Editing a minibinder against a DUF4440 domain-containing protein

Our target is a DUF4440 domain-containing protein from Actinomycetes: MSIDIEELLELEHRGWRSLCEGRGGEFYGATTTPEAVMVQADGTVLDHQAVVASLGRARPWTGYEISDARLVPLGEDHVALLYTGRAHREDEPPFEALMCSVWTRAGGPWRLALHQQTVPTGGTAGPGPEGTGSDVQARD

We start from this binder: SMERVYRRQVGIIRGLIDRGAPSAYVVYSINLYFDWFVKKAPERGVPEGEQRRLIALFRRDLARLRRRLEAVDRARQ

Computed backbone of the complex, before any changes:
């Protein structure tokens, strides 16, 4: 495969830095394809216009981490970048998701065509807090 | 203040429910936010009595959110 994972990771890092700097709407507005879709961990599905609006209003992340990155080849000009993403904000628990970013260069420069976030399996949601009873127990 | 923090977190989770987030994600979020709060309150110097009070209030609000989730799920059937 002639596609370089470090090039795609740099693009992914630029995206995450834009979200830390409050510039996500601008970055992803320029970097997504017109038909791009983002599927967020909370089930929200955003088209290109909604991505720009939503990420333009998003509270900045304080920091992030990319780990376990690998490529799934989709041809000469298309690729899926898979990784574990972690991010945090003030006064919130860390966010973590398995990420899939489908990048394409069919139109010239690399652009993001699809992004999907999946909540990691095997979380540490054990029994409910001691003494809380059934009202706060997770429903499976 | 930590009281303002948990109230904001309740609002975040309520928003998840109201826009139709998957039930498993809402439950995951409830547990994650509660565990974070219990850990953070002492780290931020909240007195033990106030910690117990805020935790009790947060648990009560989270129980209401679980009932809200059940109601939303029934309405979608």
């Amino acid at each position: 495969m002639s596609i370089d994972i470090e090039e795609l990771l740099e693009l992914e890092h630029r995206g995450w830095r834009s979200l830390c700097e409050g510039r996500g709407g601008e970055f992803y507005g320029a970097t997504t394809t017109p038909e791009a879709v983002m599927v967020q961990a909370d089930g929200t599905v955003l088209d290109h216009q909604a991505v720009v609006a939503s990420l333009g209003r998003a509270r900045p992340w304080t920091g992030y981490e990319i780990s376990d990155a690998r490529l799934v080849p989709l041809g000469e000009d298309h690729v899926a970048l898979l990784y574990t993403g972690r991010a945090h904000r003030e006064d919130e628990p860390p966010f973590e998701a398995l990420m899939c970013s489908v990048w394409t260069r069919a139109g010239g420069p690399w652009r993001l065509a699809l992004h999907q976030q999946t909540v990691p399996t095997g979380g540490t949601a054990g029994p409910g807090p001691e003494g809380t009873g059934s009202d706060v127990q997770a429903r499976d | 203040s930590m009281e303002r923090v948990y109230r904001r977190q309740v609002g975040i989770i309520r928003g998840l429910i109201d826009r139709g987030a998957p039930s498993a994600y809402v439950v995951y979020s409830i547990n994650l936010y509660f565990d974070w709060f219990v850990k953070k309150a002492p780290e931020r110097g909240v007195p033990e009595g106030e910690q117990r009070r805020l935790i009790a209030l947060f648990r009560r609000d989270l129980a209401r959110l679980r009932r809200r989730l059940e109601a939303v799920d029934r309405a979608r059937q």

Every structure and binding outcome here is a computed prediction, not a measurement.

We begin with F34Q, W36F and R44E, which together are predicted to reduce affinity sharply. All lie in the binder's second helix, where Trp36 rests against target Asp91, Glu92 and Pro93, Arg44 forms a salt bridge with Asp91, and Phe34 has no steady partner. The variant cannot be placed reliably. A glutamate facing Asp91 could be repelled, but we cannot separate the edits.

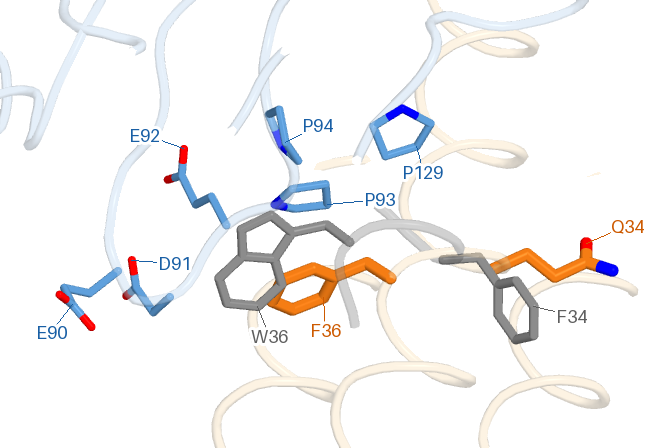
W36F and F34Q near target Asp91, Glu92, Pro93 and Pro129, with old side chains gray, new ones orange and target residues blue. Throughout, dashed lines are the polar contacts of just the one model drawn; the text goes by what most predictions agree on, which may be fewer bonds.

Following V5R, Q9N and R44H, the complex shows impaired predicted binding. All three original residues meet target Asp91: Val5 by packing, Gln9 by a hydrogen bond to its backbone, Arg44 by charge. The binder now sits differently, and none of the replacements holds a contact, suggesting that Asp91 is an anchor.

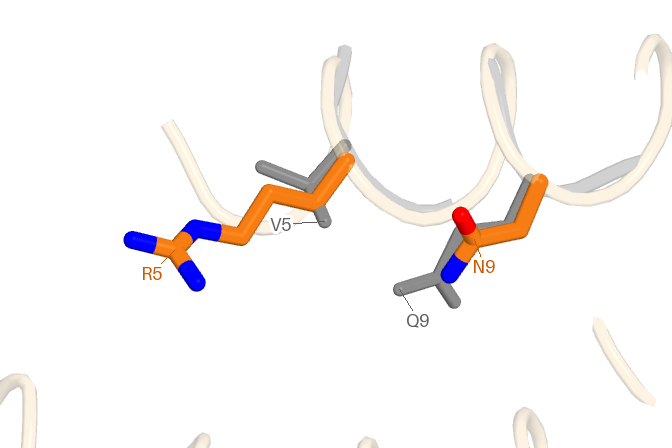
Q9N and V5R, with the old binder laid onto the new pose and no target residue near enough to draw.

In round three, R19N with Y28M and L62Y probably impairs binding, as modelled. Binder Asn19 gives up a salt bridge to target Asp42, while Met28 keeps the tyrosine's contact with target Val119. The binder shifts, bringing Tyr62 and Ile30 against target Pro129 but taking Leu32 off target Pro93. New contacts need not mean a better design.

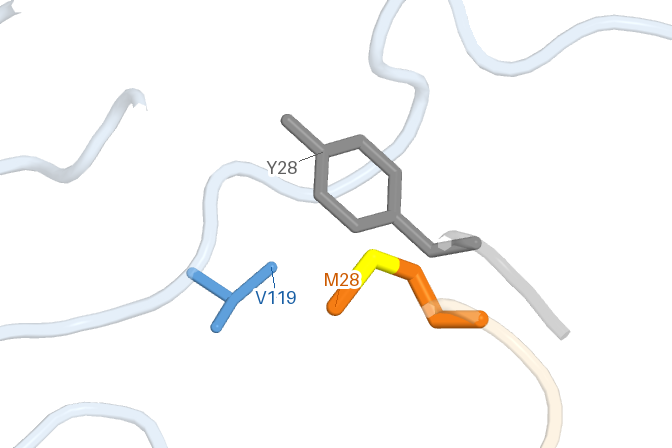
Y28M beside target Val119.

The R19W variant is expected to bind far less tightly than the working design, still our starting sequence. Here the first-helix arginine that pairs with target Asp42 changes alone, and no dependable pose emerges. A bulky, neutral ring is presumably a poor substitute for a positive charge beside that carboxylate.

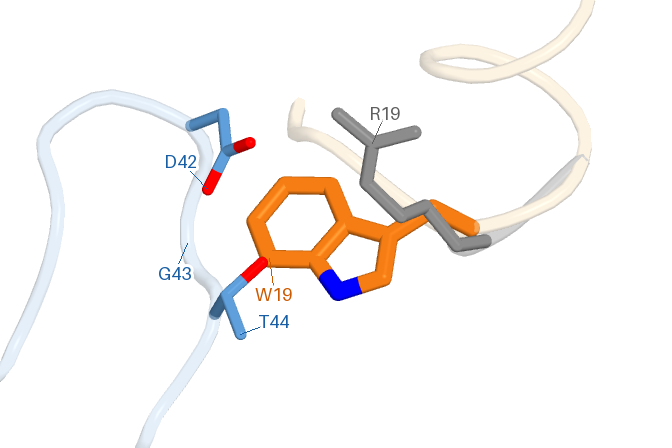
R19W laid onto the earlier pose, near target Asp42, Gly43 and Thr44.

For R8I, W36N and R59Q, the prediction is a large affinity loss. Originally, binder Arg8 lies near a like charge, the target's Arg59, while the binder's own Arg59 hydrogen-bonds to the backbone of target Glu130. The variant's placement is uncertain. Perhaps any relief from repulsion is outweighed by losing the broad Trp36 ring over target Asp91 to Pro93.

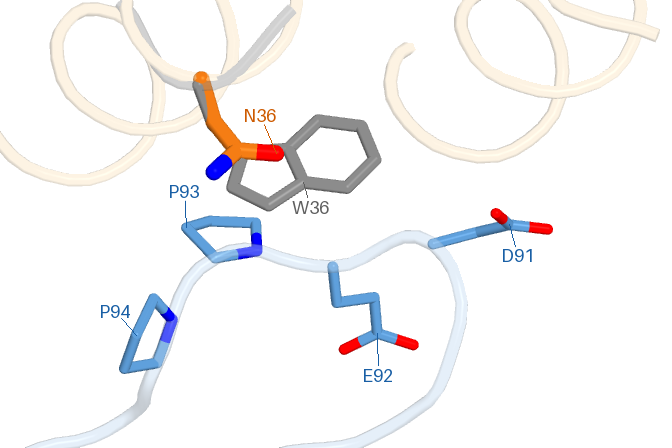
W36N laid onto the earlier pose, near target Asp91 to Pro94.

The computed effect of R19N, Y25A and V27W on affinity is strongly detrimental. The binder loses its charged partner for target Asp42 and the Tyr25 ring that covers target Ala41, Asp42 and Val119, while adding bulk where Val27 had no lasting contact. With three edits and no trustworthy pose, we cannot assign blame.

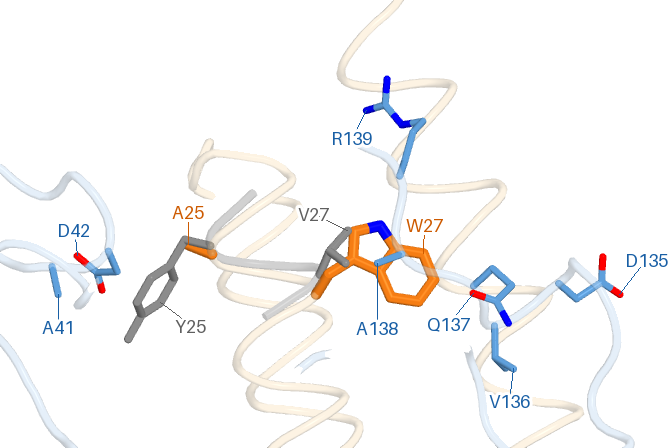
Y25A and V27W laid onto the earlier pose, near target Ala41, Asp42 and Asp135 to Arg139.

Incorporating A63R in round seven is predicted to boost affinity. Ala63, in the binder's third helix, had no steady contact, whereas the long, positive arginine forms a salt bridge with target Glu130. The pose also adjusts, so that binder Tyr28, Ile30 and Asn31 meet target Ala125, Pro129 and Gly128, respectively. The benefit may come from the bridge, the repositioning or both. This becomes the working design.

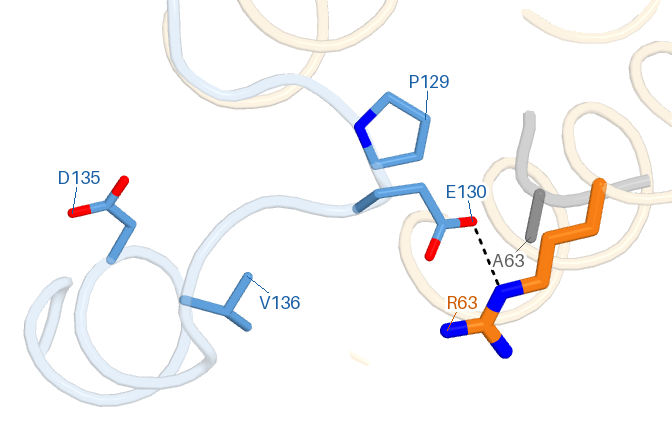
A63R with target Pro129, Glu130, Asp135 and Val136.

Following W36F, P42A and R59E, modelled binding is severely impaired. Binder Phe36 still covers target Asp91 to Pro93, and position 42 stays out of contact. Glu59, however, loses the arginine's hold on target Pro129, and binder Ile30, Asn31 and Phe34 leave that loop too. Repulsion from target Glu130 may contribute.

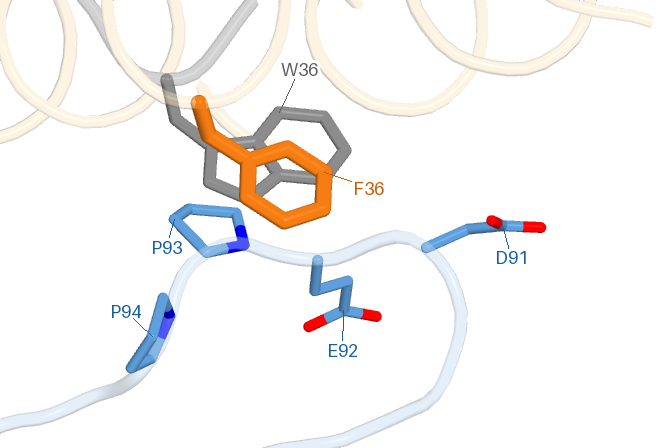
W36F against target Asp91 to Pro94.

Next, A21I probably impairs binding greatly, according to the prediction. Ala21 sits in the loop between the binder's first two helices and only grazes target Asp42. With isoleucine, no convincing complex forms. A larger, branched side chain might crowd this turn, though so light a contact does not explain the result.

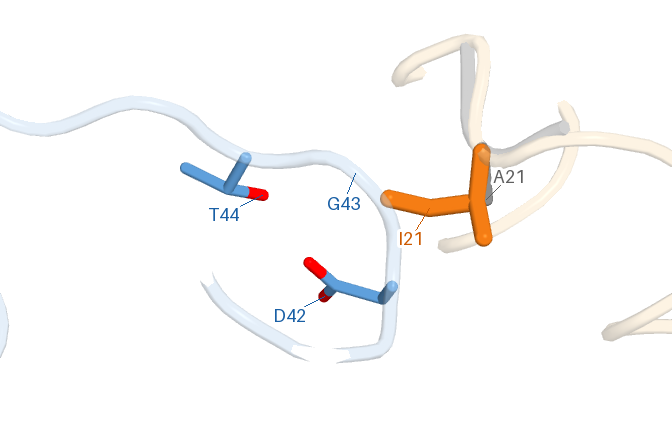
A21I laid onto the earlier pose, near target Asp42, Gly43 and Thr44.

The F34M variant is expected to bind less tightly than the working design. By now, binder Phe34 lies against target Gly128 and Pro129. Methionine keeps neither contact, and binder Tyr28, Ile30 and Asp35 also lose contacts along that loop as the pose moves. A flat ring plausibly supports a glycine and proline surface better than a flexible chain does.

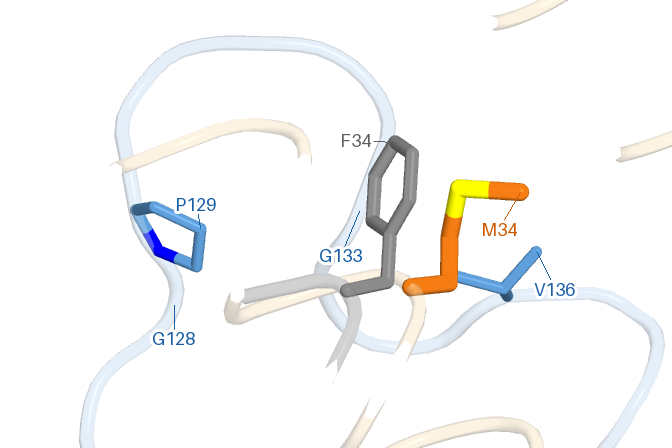
F34M near target Gly128, Pro129, Gly133 and Val136.

Round eleven combines R19L, Y25R and V38I, for a large predicted loss of affinity. Binder Val38 had no regular partner, but Arg19 and Tyr25 both engaged target Asp42, and the tyrosine also reached target Ala41 and Val119. Once again, a variant lacking this charge and ring has no reliable pose.

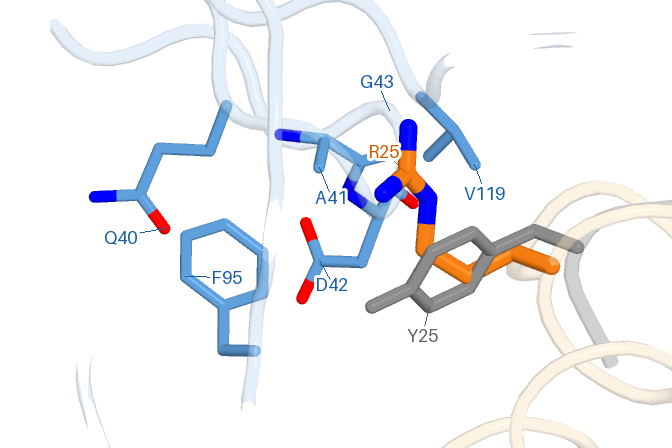
Y25R laid onto the earlier pose, near target Ala41, Asp42, Phe95 and Val119.

The expected effect of Y28R on affinity is beneficial. In the binder's second helix, Tyr28 touched target Val119 and Ala125. Arginine keeps only Val119, presumably through its hydrocarbon stem, while binder Arg63 adds packing against target Glu130. Positive charge may suit this acidic target, but the contacts give no full explanation. We carry Y28R forward.

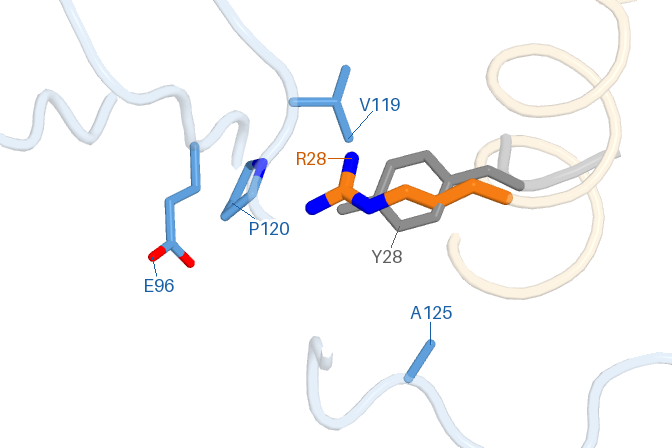
Y28R with target Glu96, Val119, Pro120 and Ala125.

Incorporating D35S is predicted to leave affinity about the same. Binder Asp35 hydrogen-bonds to the target backbone at Gly126 and Gly128, and serine bonds to and rests against Pro127 instead. Elsewhere, binder Pro22 leaves target Asp42. One small polar residue seems able to stand in for another, and we keep Asp35.

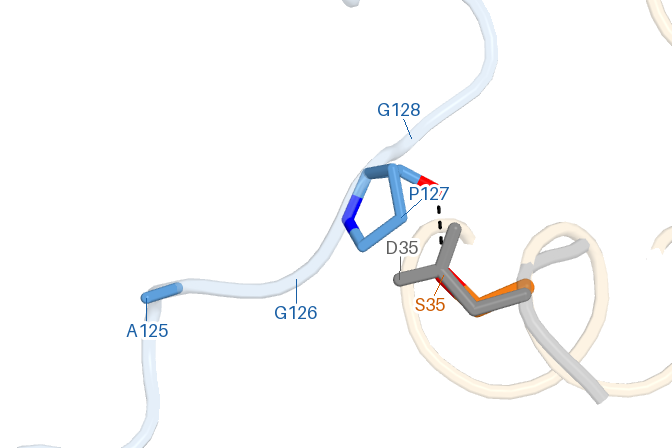
D35S beside target Ala125 to Gly128.

Following R63P, the complex shows much weaker predicted binding. Proline only brushes target Glu130, so the salt bridge goes, and the shifted binder also loses contacts with target Asp42, Gly128 and Glu92. Proline lacks the backbone hydrogen that a helix relies on, so it may distort the third helix.

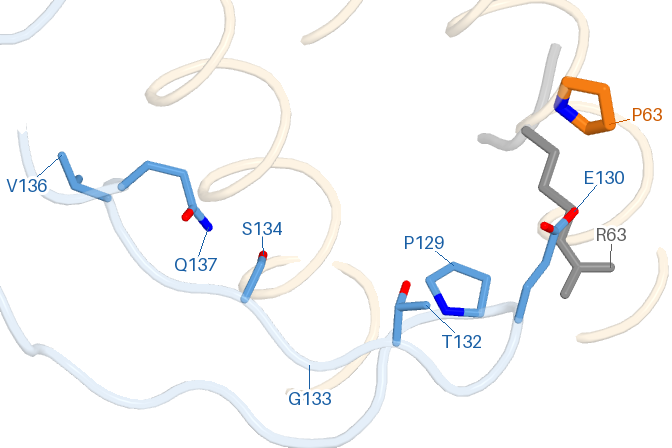
R63P near target Pro129, Glu130 and Val136.

Together, A21V, F34L and R63Y probably impair binding severely, as computed. Binder Val21 gains packing against target Asp42, but Leu34 loses target Gly128 and Pro129, and Tyr63 fails to hold target Glu130. Binder Ile30 and Asn31 come off that loop as well. Leucine echoes methionine at position 34, although this round does not isolate it.

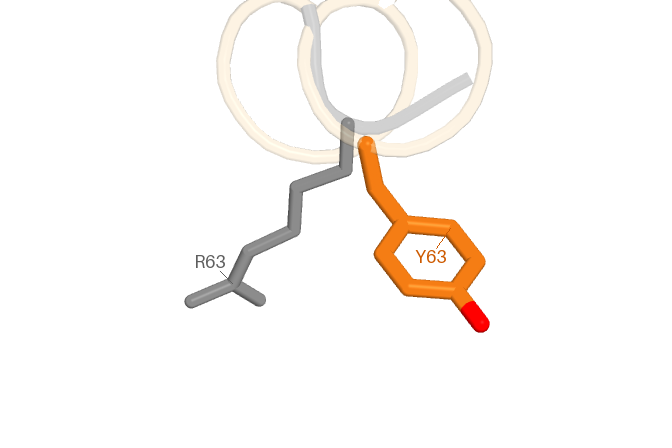
R63Y, with the old binder laid onto the new pose and no target residue near enough to draw.

The R63A variant is expected to bind about as well as the working design. Alanine gives up both the packing and the salt bridge with target Glu130, so the bridge appears dispensable now that binder Arg28 is present. The contacts do not tell us why. It also suggests that proline's cost came from something beyond lost charge. Arg63 stays.

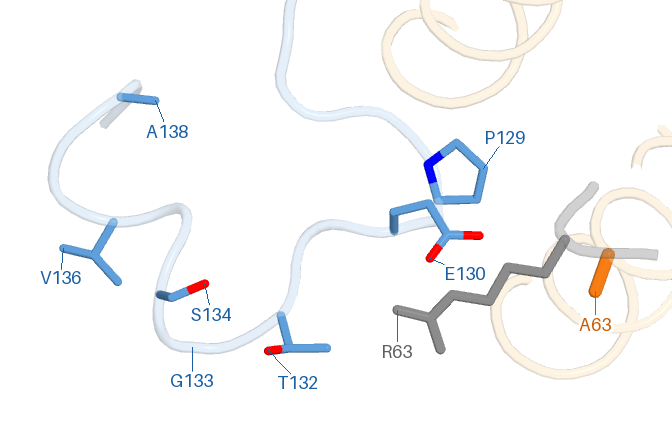
R63A near target Pro129, Glu130 and Val136.

For Q9H, S29N and A41L, the prediction is an affinity gain. Binder His9 preserves glutamine's hydrogen bond to the backbone of target Asp91, and binder positions 29 and 41 have no steady target contact before or after. Binder Leu16 even loses its packing against target Asp42, and Tyr33 its hydrogen bond to target Glu92. The contacts leave the gain unexplained, and all three edits enter the working design together.

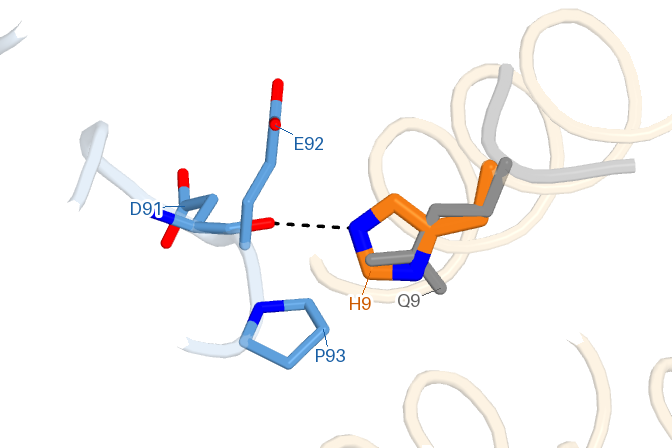
Q9H with target Asp91, Glu92 and Pro93.

From R59G, essentially no effect on affinity is expected. Binder Arg59 lies against target Pro129 and hydrogen-bonds to its backbone, whereas glycine hardly reaches it. Those contacts seem optional here, hinting that round eight suffered from the added negative charge or its other edits. We retain Arg59.

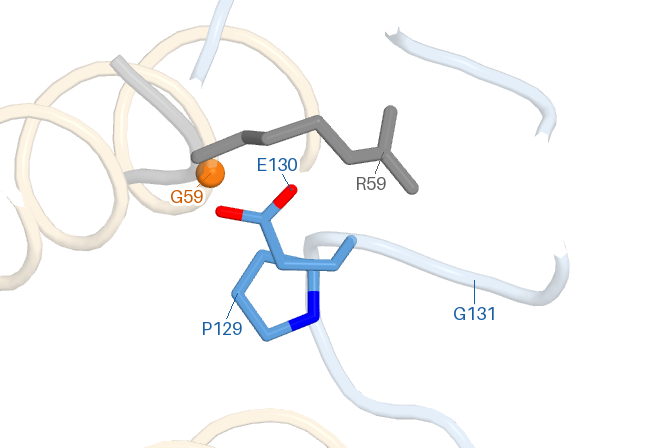
R59G beside target Pro129, Glu130 and Gly131.

Incorporating L32I is not predicted to alter affinity appreciably. In the binder's second helix, Leu32 skims target Pro93, and isoleucine settles against it more fully. The two are equally sized and hydrophobic, which may be why the exchange matters so little. Leu32 remains.

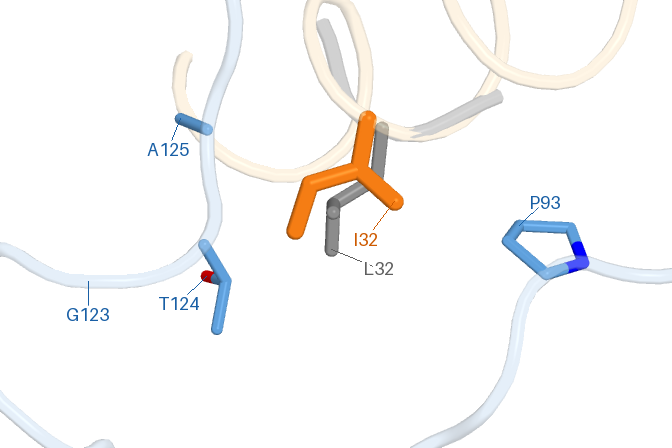
L32I near target Pro93 and Gly123 to Ala125.

Our best design overall carries Q9H, Y28R, S29N, A41L and A63R. Its interface is modelled with confidence, and its predicted binding is far better than at the start.

Here is its sequence: SMERVYRRHVGIIRGLIDRGAPSAYVVRNINLYFDWFVKKLPERGVPEGEQRRLIALFRRDLRRLRRRLEAVDRARQ

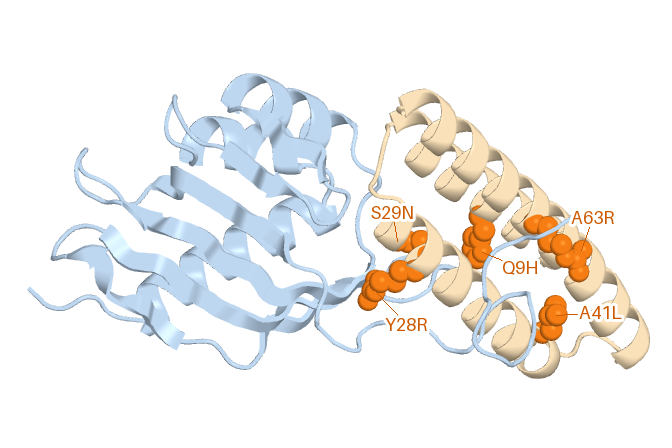
The whole final complex, with the target pale blue, the binder pale orange and side chains that differ from the start as orange spheres.

So what does this target want? The predictions favor a binder that holds three patches, made mostly of loops. At target Asp91 to Pro93, they favor a broad aromatic ring at binder position 36, a positive charge at 44 and a hydrogen-bond donor at 9, although these positions only ever change alongside others. Around target Ala41, Asp42 and Val119, they favor tyrosine at binder position 25, likewise never tested alone, with arginine at 28 and a small residue at 21. Binder Arg19 also looks worth keeping, though its salt bridge is not among the final contacts.

Along target Gly126 to Glu130, the predictions favor the binder's Phe34 ring, supported by Ile30 and Asn31, and a small polar residue at 35 to bond with the exposed backbone. Binder Arg59 and Arg63 reach this loop too, but in later designs either can shrink at little predicted cost. What the predictions discourage is bulk at binder position 21, tryptophan at 19, a nonaromatic side chain at 34, proline at 63 and, more tentatively, negative charge facing target Asp91 or Glu130.